# Designing an antibody against a PaaI family thioesterase

The target is a PaaI family thioesterase from Coriobacteriia.

Target sequence: MREDATLEEVQKKFANDHFASDVVGVRIVEASKGHAICELDVEDRLRNEKGGIMGGAIFTLADFAIVAASAIGQEASVSVNINIEFMSATKGDKLIAEASVDKEGRHLAFYNCFVKDSLGRPIARVTATVMHVA

Starting antibody Fv, with heavy (H:) and light (L:) chains each numbered sequentially: VH: QVQLQQSGTELKKPGASVKISCKATGYTNKPYSTEWIKQRPGHGLEWIGEIEPSSGDTNYNENFKGKATFTANTSSNTVYMQLSSLTSEDSAVYYCARNTSRIALDYWGQGTLVTVSA VL: DIVMTQSQKFMSTSVGDRVSVTCKASQNVGFQVAWYQEKPGQSPKTLIYSASRRASGVPDRFTGSASGTDFTLTITNVQSEDLAEYFCQQRYGVPYTFGGGTKLEIK

This is the structural model for those sequences.
């Protein structure tokens, strides 16, 4: 994707990720090379049997932010490793994920992602290794 | 682009209350919240809390619970902070600031000086 | 509450120099740190967010960096208009606490 891609171009490209966009409901709010912000509305269909938000939904939110951030300025990339630590239960009505590149190398990039809810609670922290395959 | 206009200087007596307004003008297509910050000379900056006008959700620093109350008027793009039971320790400049997606404060108001004296 | 410590309360430098303002968090705050500039008689202005990202309109001579819980605002090619007080703030968890500030004097 071009280094100067607009938010609208990024949103249009990743609308084709139907699992993240349509099934989970993740939205891209900001995106630039090495940085992205995504949001997810908290809905009952995302809750587990104990009423908490499924870890997989939070993971998908963070992964989508990392993918959006890492695709800008790169021809093709794949995630090699993603680690997530769930720190607190979600209590707000929205989850916000910010992905930011920590180190950009020729073949590998290293990303951080921080997830918080709309009440400012730290929900998850994520690290990822991304490989540039083109 | 976006500007935050705060209400003017307030001179109050101990025990009174004050209501500070913060009106946003200009265009944005992003959700936002408004954060409030207190600055006393020699005491640096202190985060009071935040309000998201669209949902009415609020979040207060524990040190300001019972002191500060946030409200919003979405039709006028204005948020308010009321400070109750004023003491001399409430004398400060108060800022509103807007954040986009709760990540960064991208716009700051001009500040409102509140002076509490007998 | 998370404590943000700016151990240098006052710094002096000259036009054209390089200066670094430091801030230490009392715990891991990830990259969730912002830097603000407050010039005399003006409201604060956001310089850096997310540890290293410049806010819109901020010159590239302002850079932010992080190592563990240590955060640094670096100003290269210092200009006379950089006379200000600089504050860090953690945005990891509420309440979003500020550092005590560093006043930069330009000779």
């Amino acid at each position: 994707m071009r280094e100067d891609a607009t938010l609208e171009e990024v949103q249009k490209k990743f609308a084709n990720d139907h699992f993240a966009s349509d099934v989970v409901g993740v939205r891209i709010v900001e995106a630039s090379k090495g940085h992205a912000i995504c949001e997810l509305d908290v809905e009952d269909r995302l809750r587990n049997e104990k009423g908490g938000i499924m870890g997989g939904a939070i993971f998908t939110l963070a992964d989508f932010a990392i993918v959006a951030a890492s695709a800008i300025g790169q021809e093709a990339s794949v995630s090699v490793n993603i680690n997530i630590e769930f720190m607190s239960a979600t209590k707000g009505d929205k989850l916000i994920a910010e992905a930011s590149v920590d180190k950009e190398g020729r073949h590998l990039a290293f990303y951080n992602c921080f997830v918080k809810d709309s009440l400012g609670r730290p929900i998850a922290r994520v690290t990822a290794t991304v490989m540039h395959v083109a | 682009q976006v500007q935050l206009q705060q209400s003017g200087t307030e001179l109050k007596k101990p025990g009174a209350s004050v209501k500070i307004s913060c009106k946003a003008t200009g265009y944005t297509n992003k959700p936002y919240s408004t954060e409030w910050i207190k600055q006393r000379p020699g005491h640096g900056l202190e985060w009071i809390g935040e309000i998201e006008p669209s949902s009415g959700d609020t979040n207060y620093n524990e040190n300001f619970k019972g002191k500060a109350t946030f409200t919003a008027n979405t039709s006028s793009n204005t948020v308010y902070m009321q400070l109750s039971s004023l003491t001399s320790e409430d004398s400060a400049v108060y800022y509103c600031a807007r954040n986009t997606s709760r990540i960064a404060l991208d716009y700051w108001g001009q500040g409102t000086l509140v002076t509490v004296s007998a | 509450d998370i404590v943000m410590t700016q151990s240098q309360k006052f710094m002096s430098t000259s036009v054209g120099d390089r200066v670094s303002v430091t801030c230490k968090a009392s715990q891991n705050v990830g990259f969730q740190v912002a830097w603000y500039q407050e010039k005399p008689g003006q409201s604060p202005k956001t310089l850096i967010y997310s540890a290293s990202r410049r806010a819109s309109g901020v010159p590239d001579r302002f850079t932010g960096s992080a190592s563990g819980t240590d955060f640094t605002l670096t100003i290269t090619n210092v200009q006379s208009e950089d006379l200000a007080e600089y504050f860090c703030q953690q945005r990891y968890g509420v309440p979003y606490t500020f550092g005590g500030g560093t006043k930069l004097e330009i000779k």

All structures here are predicted, and every verdict on binding is computed from them, not measured.

## The central and light-chain loops

Q: What happens on changing H:arginine 102 to phenylalanine and L:glycine 30 to tryptophan? H:Arg102 lies against the target's Ile96 and Ser118 and hydrogen-bonds to Lys116 and Ser118. L:Gly30 has no lasting contact.

A: The pair is predicted to strengthen binding, and this design becomes the incumbent, the best so far. The pose shifts: H:Phe102 rests on Lys94, Ile96 and Ser118, while L:Trp30 covers Asn112 and Arg125 through Thr127. Extra buried surface probably helps, though neither change is tested alone.

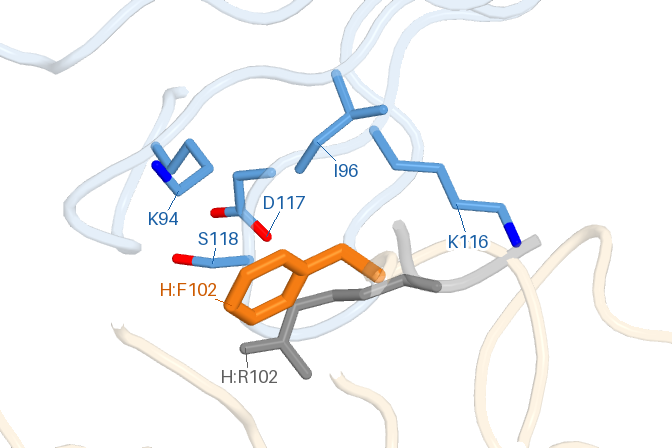
H:Arg102 (old, gray) to phenylalanine (new, orange), with the target's Lys94, Ile96 and Ser118 in blue. Dashes in these pictures mark polar contacts in a single prediction; a bond that most other predictions lack is treated as absent in the text.

## Around the target's Ser118 and Leu119

Q: H:Glu50 sits against the target's Leu119. How does changing H:glutamate 50 to phenylalanine fare?

A: Predicted affinity is higher, making this the new incumbent. The ring meets Ser118 and Leu119, and likely suits leucine better than a charged group does.

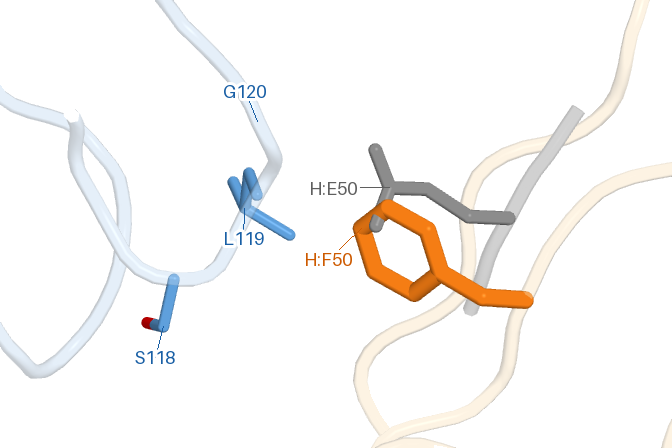
H:Glu50 to phenylalanine, beside the target's Ser118 and Leu119.

Q: What about H:phenylalanine 50 to tyrosine with H:isoleucine 103 to phenylalanine? H:Phe50 touches the target's Ser118 and Leu119; H:Ile103 touches Ile37, Ile96 and Glu98.

A: This is expected to hurt badly, so the incumbent stays. H:Tyr50 hydrogen-bonds to the backbone of Leu119 and Gly120. H:Phe103 leaves Ile37 and reaches Phe114 and Lys116, while L:Gln32 loses its bond to Glu98. The larger ring may crowd its neighbours.

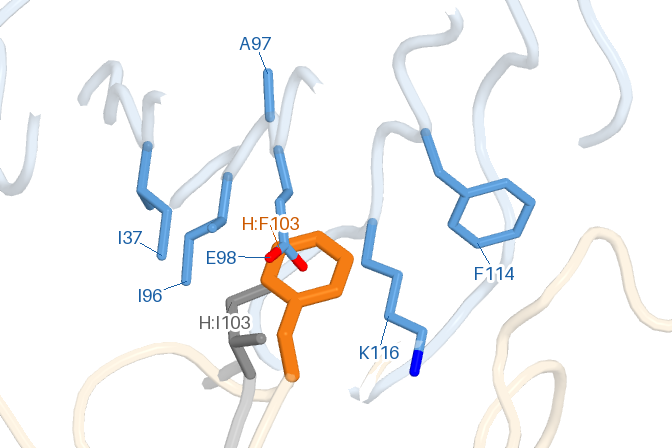
H:Ile103 to phenylalanine, among the target's Ile37, Ile96, Glu98 and Phe114.

Q: Neither H:Asn29 nor H:Ser33 keeps in contact with the target. Does changing H:asparagine 29 to aspartate and H:serine 33 to histidine matter?

A: Predicted affinity is about the same, and neither is kept. H:Asp29 remains out of contact and H:His33 only grazes Ser118, probably too little to count.

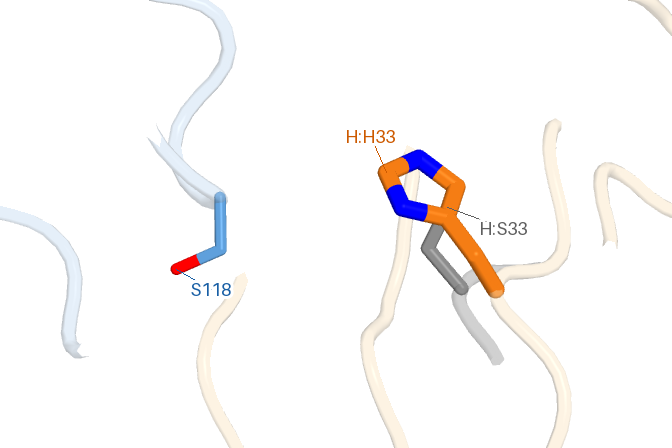
H:Ser33 to histidine, near the target's Ser118.

## The strands from Ile37 to Phe114

Q: H:Phe102 rests on the target's Ile96 and Ser118, its backbone bonded to Lys116. What does H:phenylalanine 102 to tyrosine do?

A: It is expected to make little difference, and the incumbent stands. Tyrosine keeps those contacts and touches Lys94, so the hydroxyl seems merely tolerated.

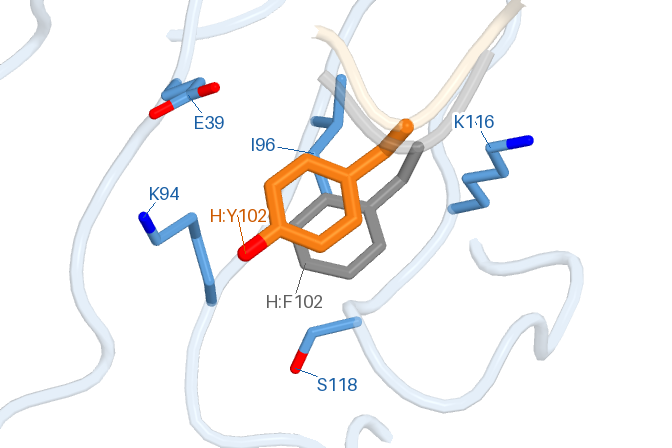
H:Phe102 to tyrosine, with the target's Lys94, Ile96 and Ser118.

Q: Both H:Phe102 and H:Ile103 lean on the target's Ile96. What follows from H:phenylalanine 102 to leucine with H:isoleucine 103 to alanine?

A: Binding is predicted to weaken, and both are dropped. H:Leu102 holds only Ile96, and H:Ala103 scarcely reaches Ile37 and Glu98. The smaller side chains likely leave this hydrophobic patch underfilled.

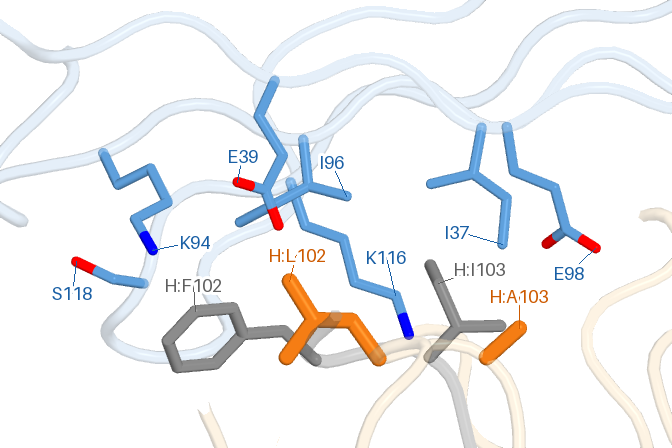
H:Phe102 to leucine and H:Ile103 to alanine, over the target's Ile37, Ile96 and Glu98.

Q: How about H:isoleucine 103 to leucine with L:tyrosine 92 to leucine? The isoleucine spans the target's Ile37, Ile96 and Glu98, and the tyrosine meets Phe114.

A: Predicted affinity is far lower, so the incumbent remains. H:Leu103 loses Ile96, while L:Leu92 still touches Phe114. Shape may matter as much as hydrophobicity, but either change could be responsible.

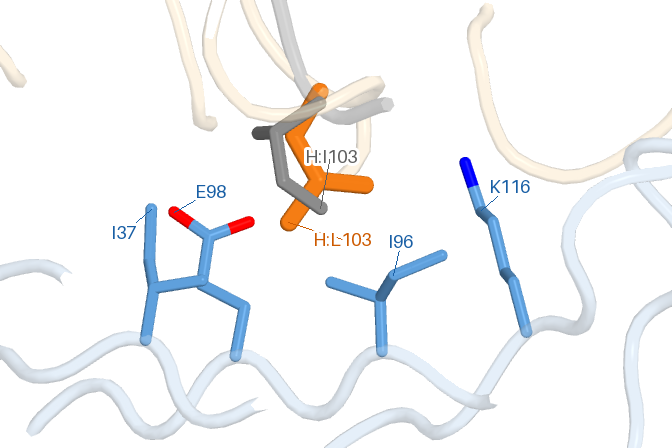
H:Ile103 to leucine, with the target's Ile37, Ile96 and Glu98.

Q: H:Asp57 touches the target's Leu119 near the similarly charged Asp93, and L:Phe31 covers Glu98, Ser100, Asn112 and Phe114. What if we change H:aspartate 57 to asparagine and L:phenylalanine 31 to leucine?

A: The pair is predicted to weaken binding sharply and is discarded. H:Asn57 gains a hydrogen bond to Asp93, but L:Leu31 only brushes Asn112. Losing the ring's broad coverage probably outweighs the relief of repulsion.

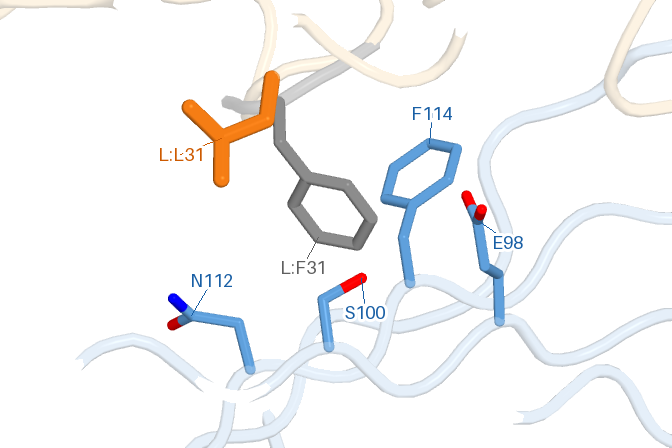
L:Phe31 to leucine, facing the target's Glu98, Ser100, Asn112 and Phe114.

Q: L:Gln32 hydrogen-bonds to the target's Glu98 and lies against Phe114. What comes of L:glutamine 32 to tyrosine?

A: It is expected to hurt greatly, leaving the incumbent in place. The complex cannot be modelled reliably, so the new contacts are unknown. Perhaps a rigid ring cannot fit where the slender amide does.

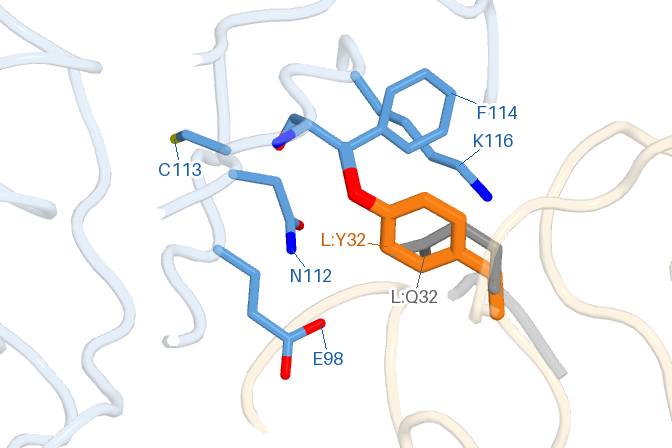
L:Gln32 to tyrosine, near the target's Glu98 and Phe114.

Q: What is the effect of H:serine 101 to phenylalanine with L:tyrosine 92 to lysine? The serine skims the target's Ile37 and Ile96; the tyrosine rests on Phe114.

A: Predicted affinity is much lower, and neither carries forward. H:Phe101 settles on Val29, Ile37 and Ile96, but L:Lys92 leaves Phe114 and hovers near Lys116 and Pro122. Giving up aromatic packing may cost more than the added ring earns.

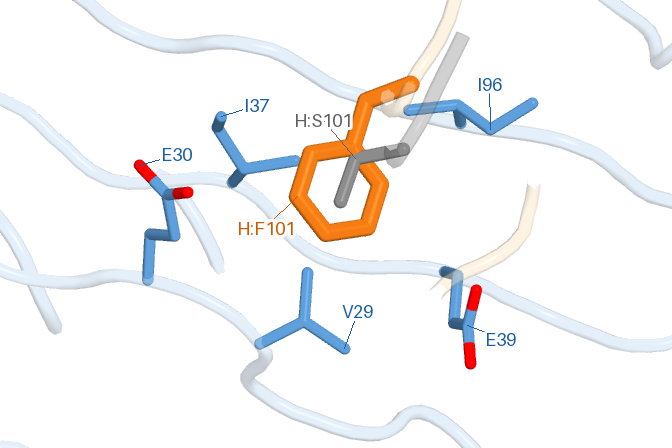
H:Ser101 to phenylalanine, with the target's Val29, Ile37 and Ile96.

Q: And H:isoleucine 103 to threonine with L:glycine 93 to leucine? H:Ile103 contacts the target's Ile37, Ile96 and Glu98, while L:Gly93 just reaches Gly120.

A: These are expected to hurt severely, so the incumbent holds. L:Leu93 meets Pro122, but H:Thr103 loses Ile96. A smaller, polar residue may suit that patch poorly, or the light-chain loop may need glycine's flexibility.

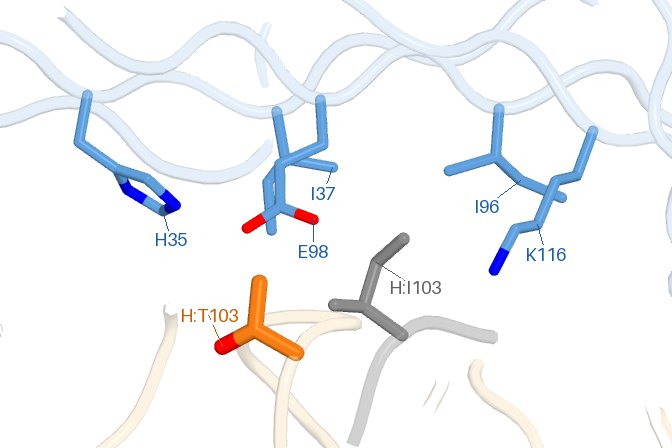
H:Ile103 to threonine, beside the target's Ile37, Ile96 and Glu98.

Q: H:Glu52 lies near the target's Asp93, also negative, and H:Ile103 sits on Ile37, Ile96 and Glu98. How do H:glutamate 52 to lysine and H:isoleucine 103 to glutamine fare?

A: Together they are predicted to weaken binding and are set aside. H:Lys52 forms a salt bridge with Asp93 but approaches the positive Lys94. H:Gln103 loses Ile96, plausibly the greater cost.

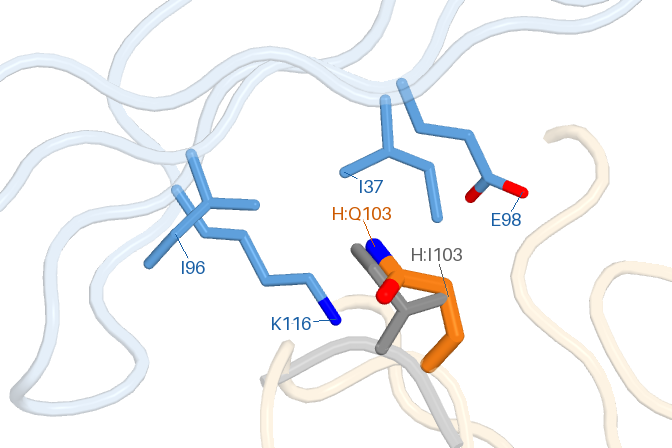
H:Ile103 to glutamine, with the target's Ile37, Ile96 and Glu98.

## Around the target's Gly34 and His35

Q: L:Arg53 bonds to the backbone of the target's Gly34 and lies on His35; L:Tyr96 lightly touches Lys116 and Gly120. What about L:arginine 53 to aspartate with L:tyrosine 96 to serine?

A: Predicted affinity falls steeply, and the incumbent is retained. No dependable pose emerges, so contacts cannot explain the result. Aspartate cannot donate arginine's hydrogen bond, but removing the tyrosine could also matter.

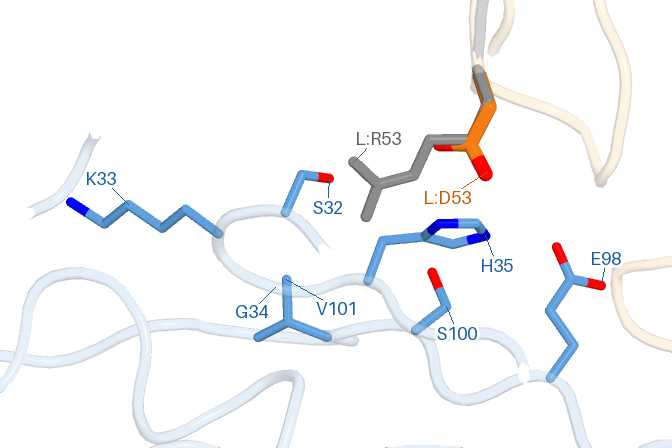
L:Arg53 to aspartate, laid onto the incumbent's pose near the target's Gly34 and His35.

Q: What happens with H:alanine 104 to valine and L:arginine 53 to tryptophan? The alanine has no stable target contact, and the arginine engages the target's Gly34 and His35.

A: This is expected to help, and the design becomes the incumbent. L:Trp53 lies on Gly34, His35 and Val101 and hydrogen-bonds to Ser100, while L:Tyr49 also reaches His35. The broad ring is the likelier cause, although H:Val104, still out of contact, could act indirectly.

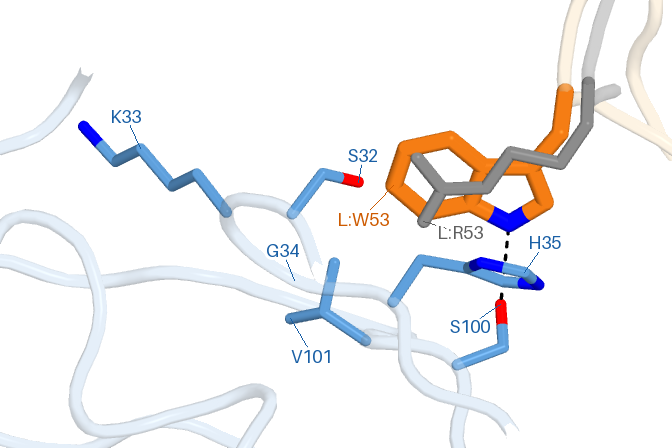
L:Arg53 to tryptophan, with the target's Gly34, His35, Ser100 and Val101.

## The target's Asp93 and Leu119 loops

Q: H:Glu52 still faces the target's negative Asp93. What does H:glutamate 52 to arginine do?

A: Predicted affinity is essentially unchanged, so glutamate stays. Arginine pairs with Asp93 and touches Ser118 but, like lysine, nears Lys94. Attraction and repulsion may cancel.

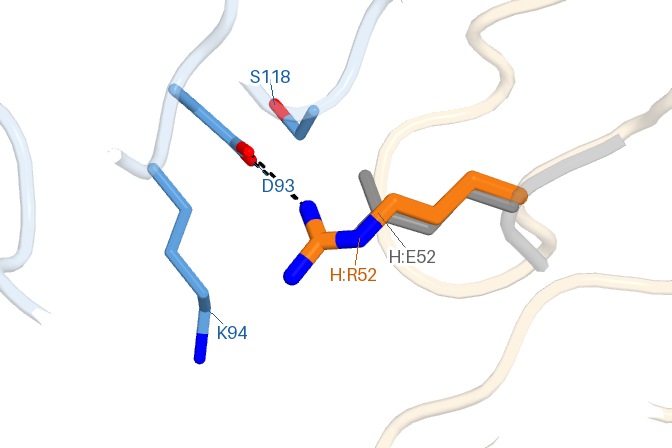
H:Glu52 to arginine, near the target's Asp93, Lys94 and Ser118.

Q: H:Asn59 hydrogen-bonds to the backbone of the target's Leu119. How does H:asparagine 59 to isoleucine compare?

A: Binding is predicted to stay level, and the incumbent is kept. Isoleucine nestles against Leu119, apparently an even trade for the hydrogen bond.

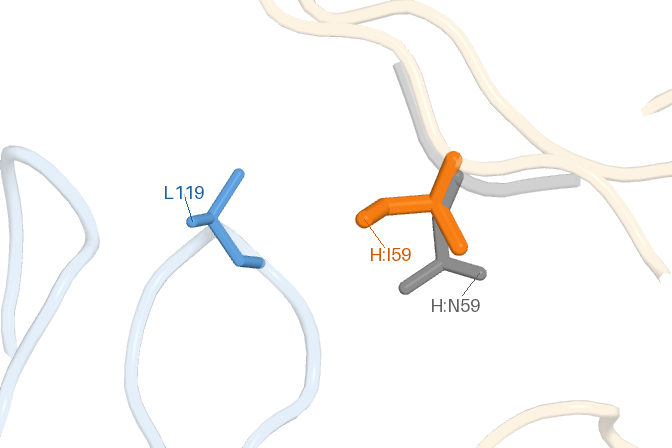
H:Asn59 to isoleucine, beside the target's Leu119.

## What this target wants

The best design carries H:Phe50, H:Phe102, H:Val104, L:Trp30 and L:Trp53. Its modelled interface is confident, and its predicted affinity is far higher than at the start.

Final sequences: VH: QVQLQQSGTELKKPGASVKISCKATGYTNKPYSTEWIKQRPGHGLEWIGFIEPSSGDTNYNENFKGKATFTANTSSNTVYMQLSSLTSEDSAVYYCARNTSFIVLDYWGQGTLVTVSA VL: DIVMTQSQKFMSTSVGDRVSVTCKASQNVWFQVAWYQEKPGQSPKTLIYSASWRASGVPDRFTGSASGTDFTLTITNVQSEDLAEYFCQQRYGVPYTFGGGTKLEIK

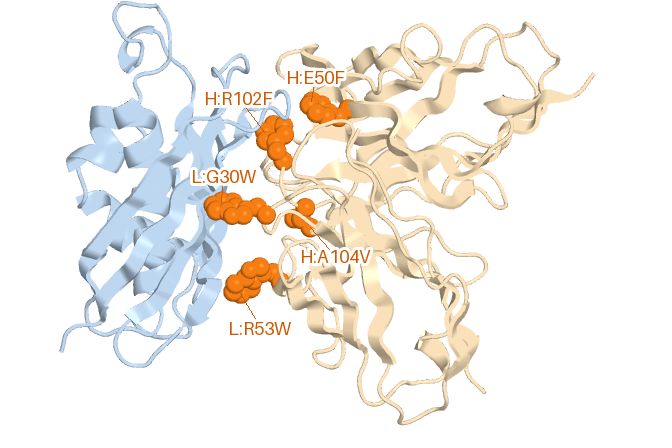
The whole final complex, with the target pale blue, the binder pale orange and changed side chains as orange spheres.

The predictions favor aromatic rings spread across the target's strands and neighbouring loops: H:Phe50 on Leu119, phenylalanine or tyrosine at H:102 on Ile96, L:Trp30 across Asn112 and Arg125 through Thr127, and L:Trp53 on His35 and Val101. Among these gains, only that of H:Phe50 is isolated.

They also favor keeping L:Gln32 bonded to the target's Glu98, the rings of L:Phe31 and L:Tyr92 on Phe114, and H:Ile103 on Ile37 and Ile96. Every design replacing one of these has lower predicted affinity, though only L:Gln32 is changed alone.

The modelled results argue against adding a ring at L:32 or shrinking the side chains that cover the strands. Reversing the charge at H:52, or trading a hydrogen bond for packing at H:59, is expected to gain little.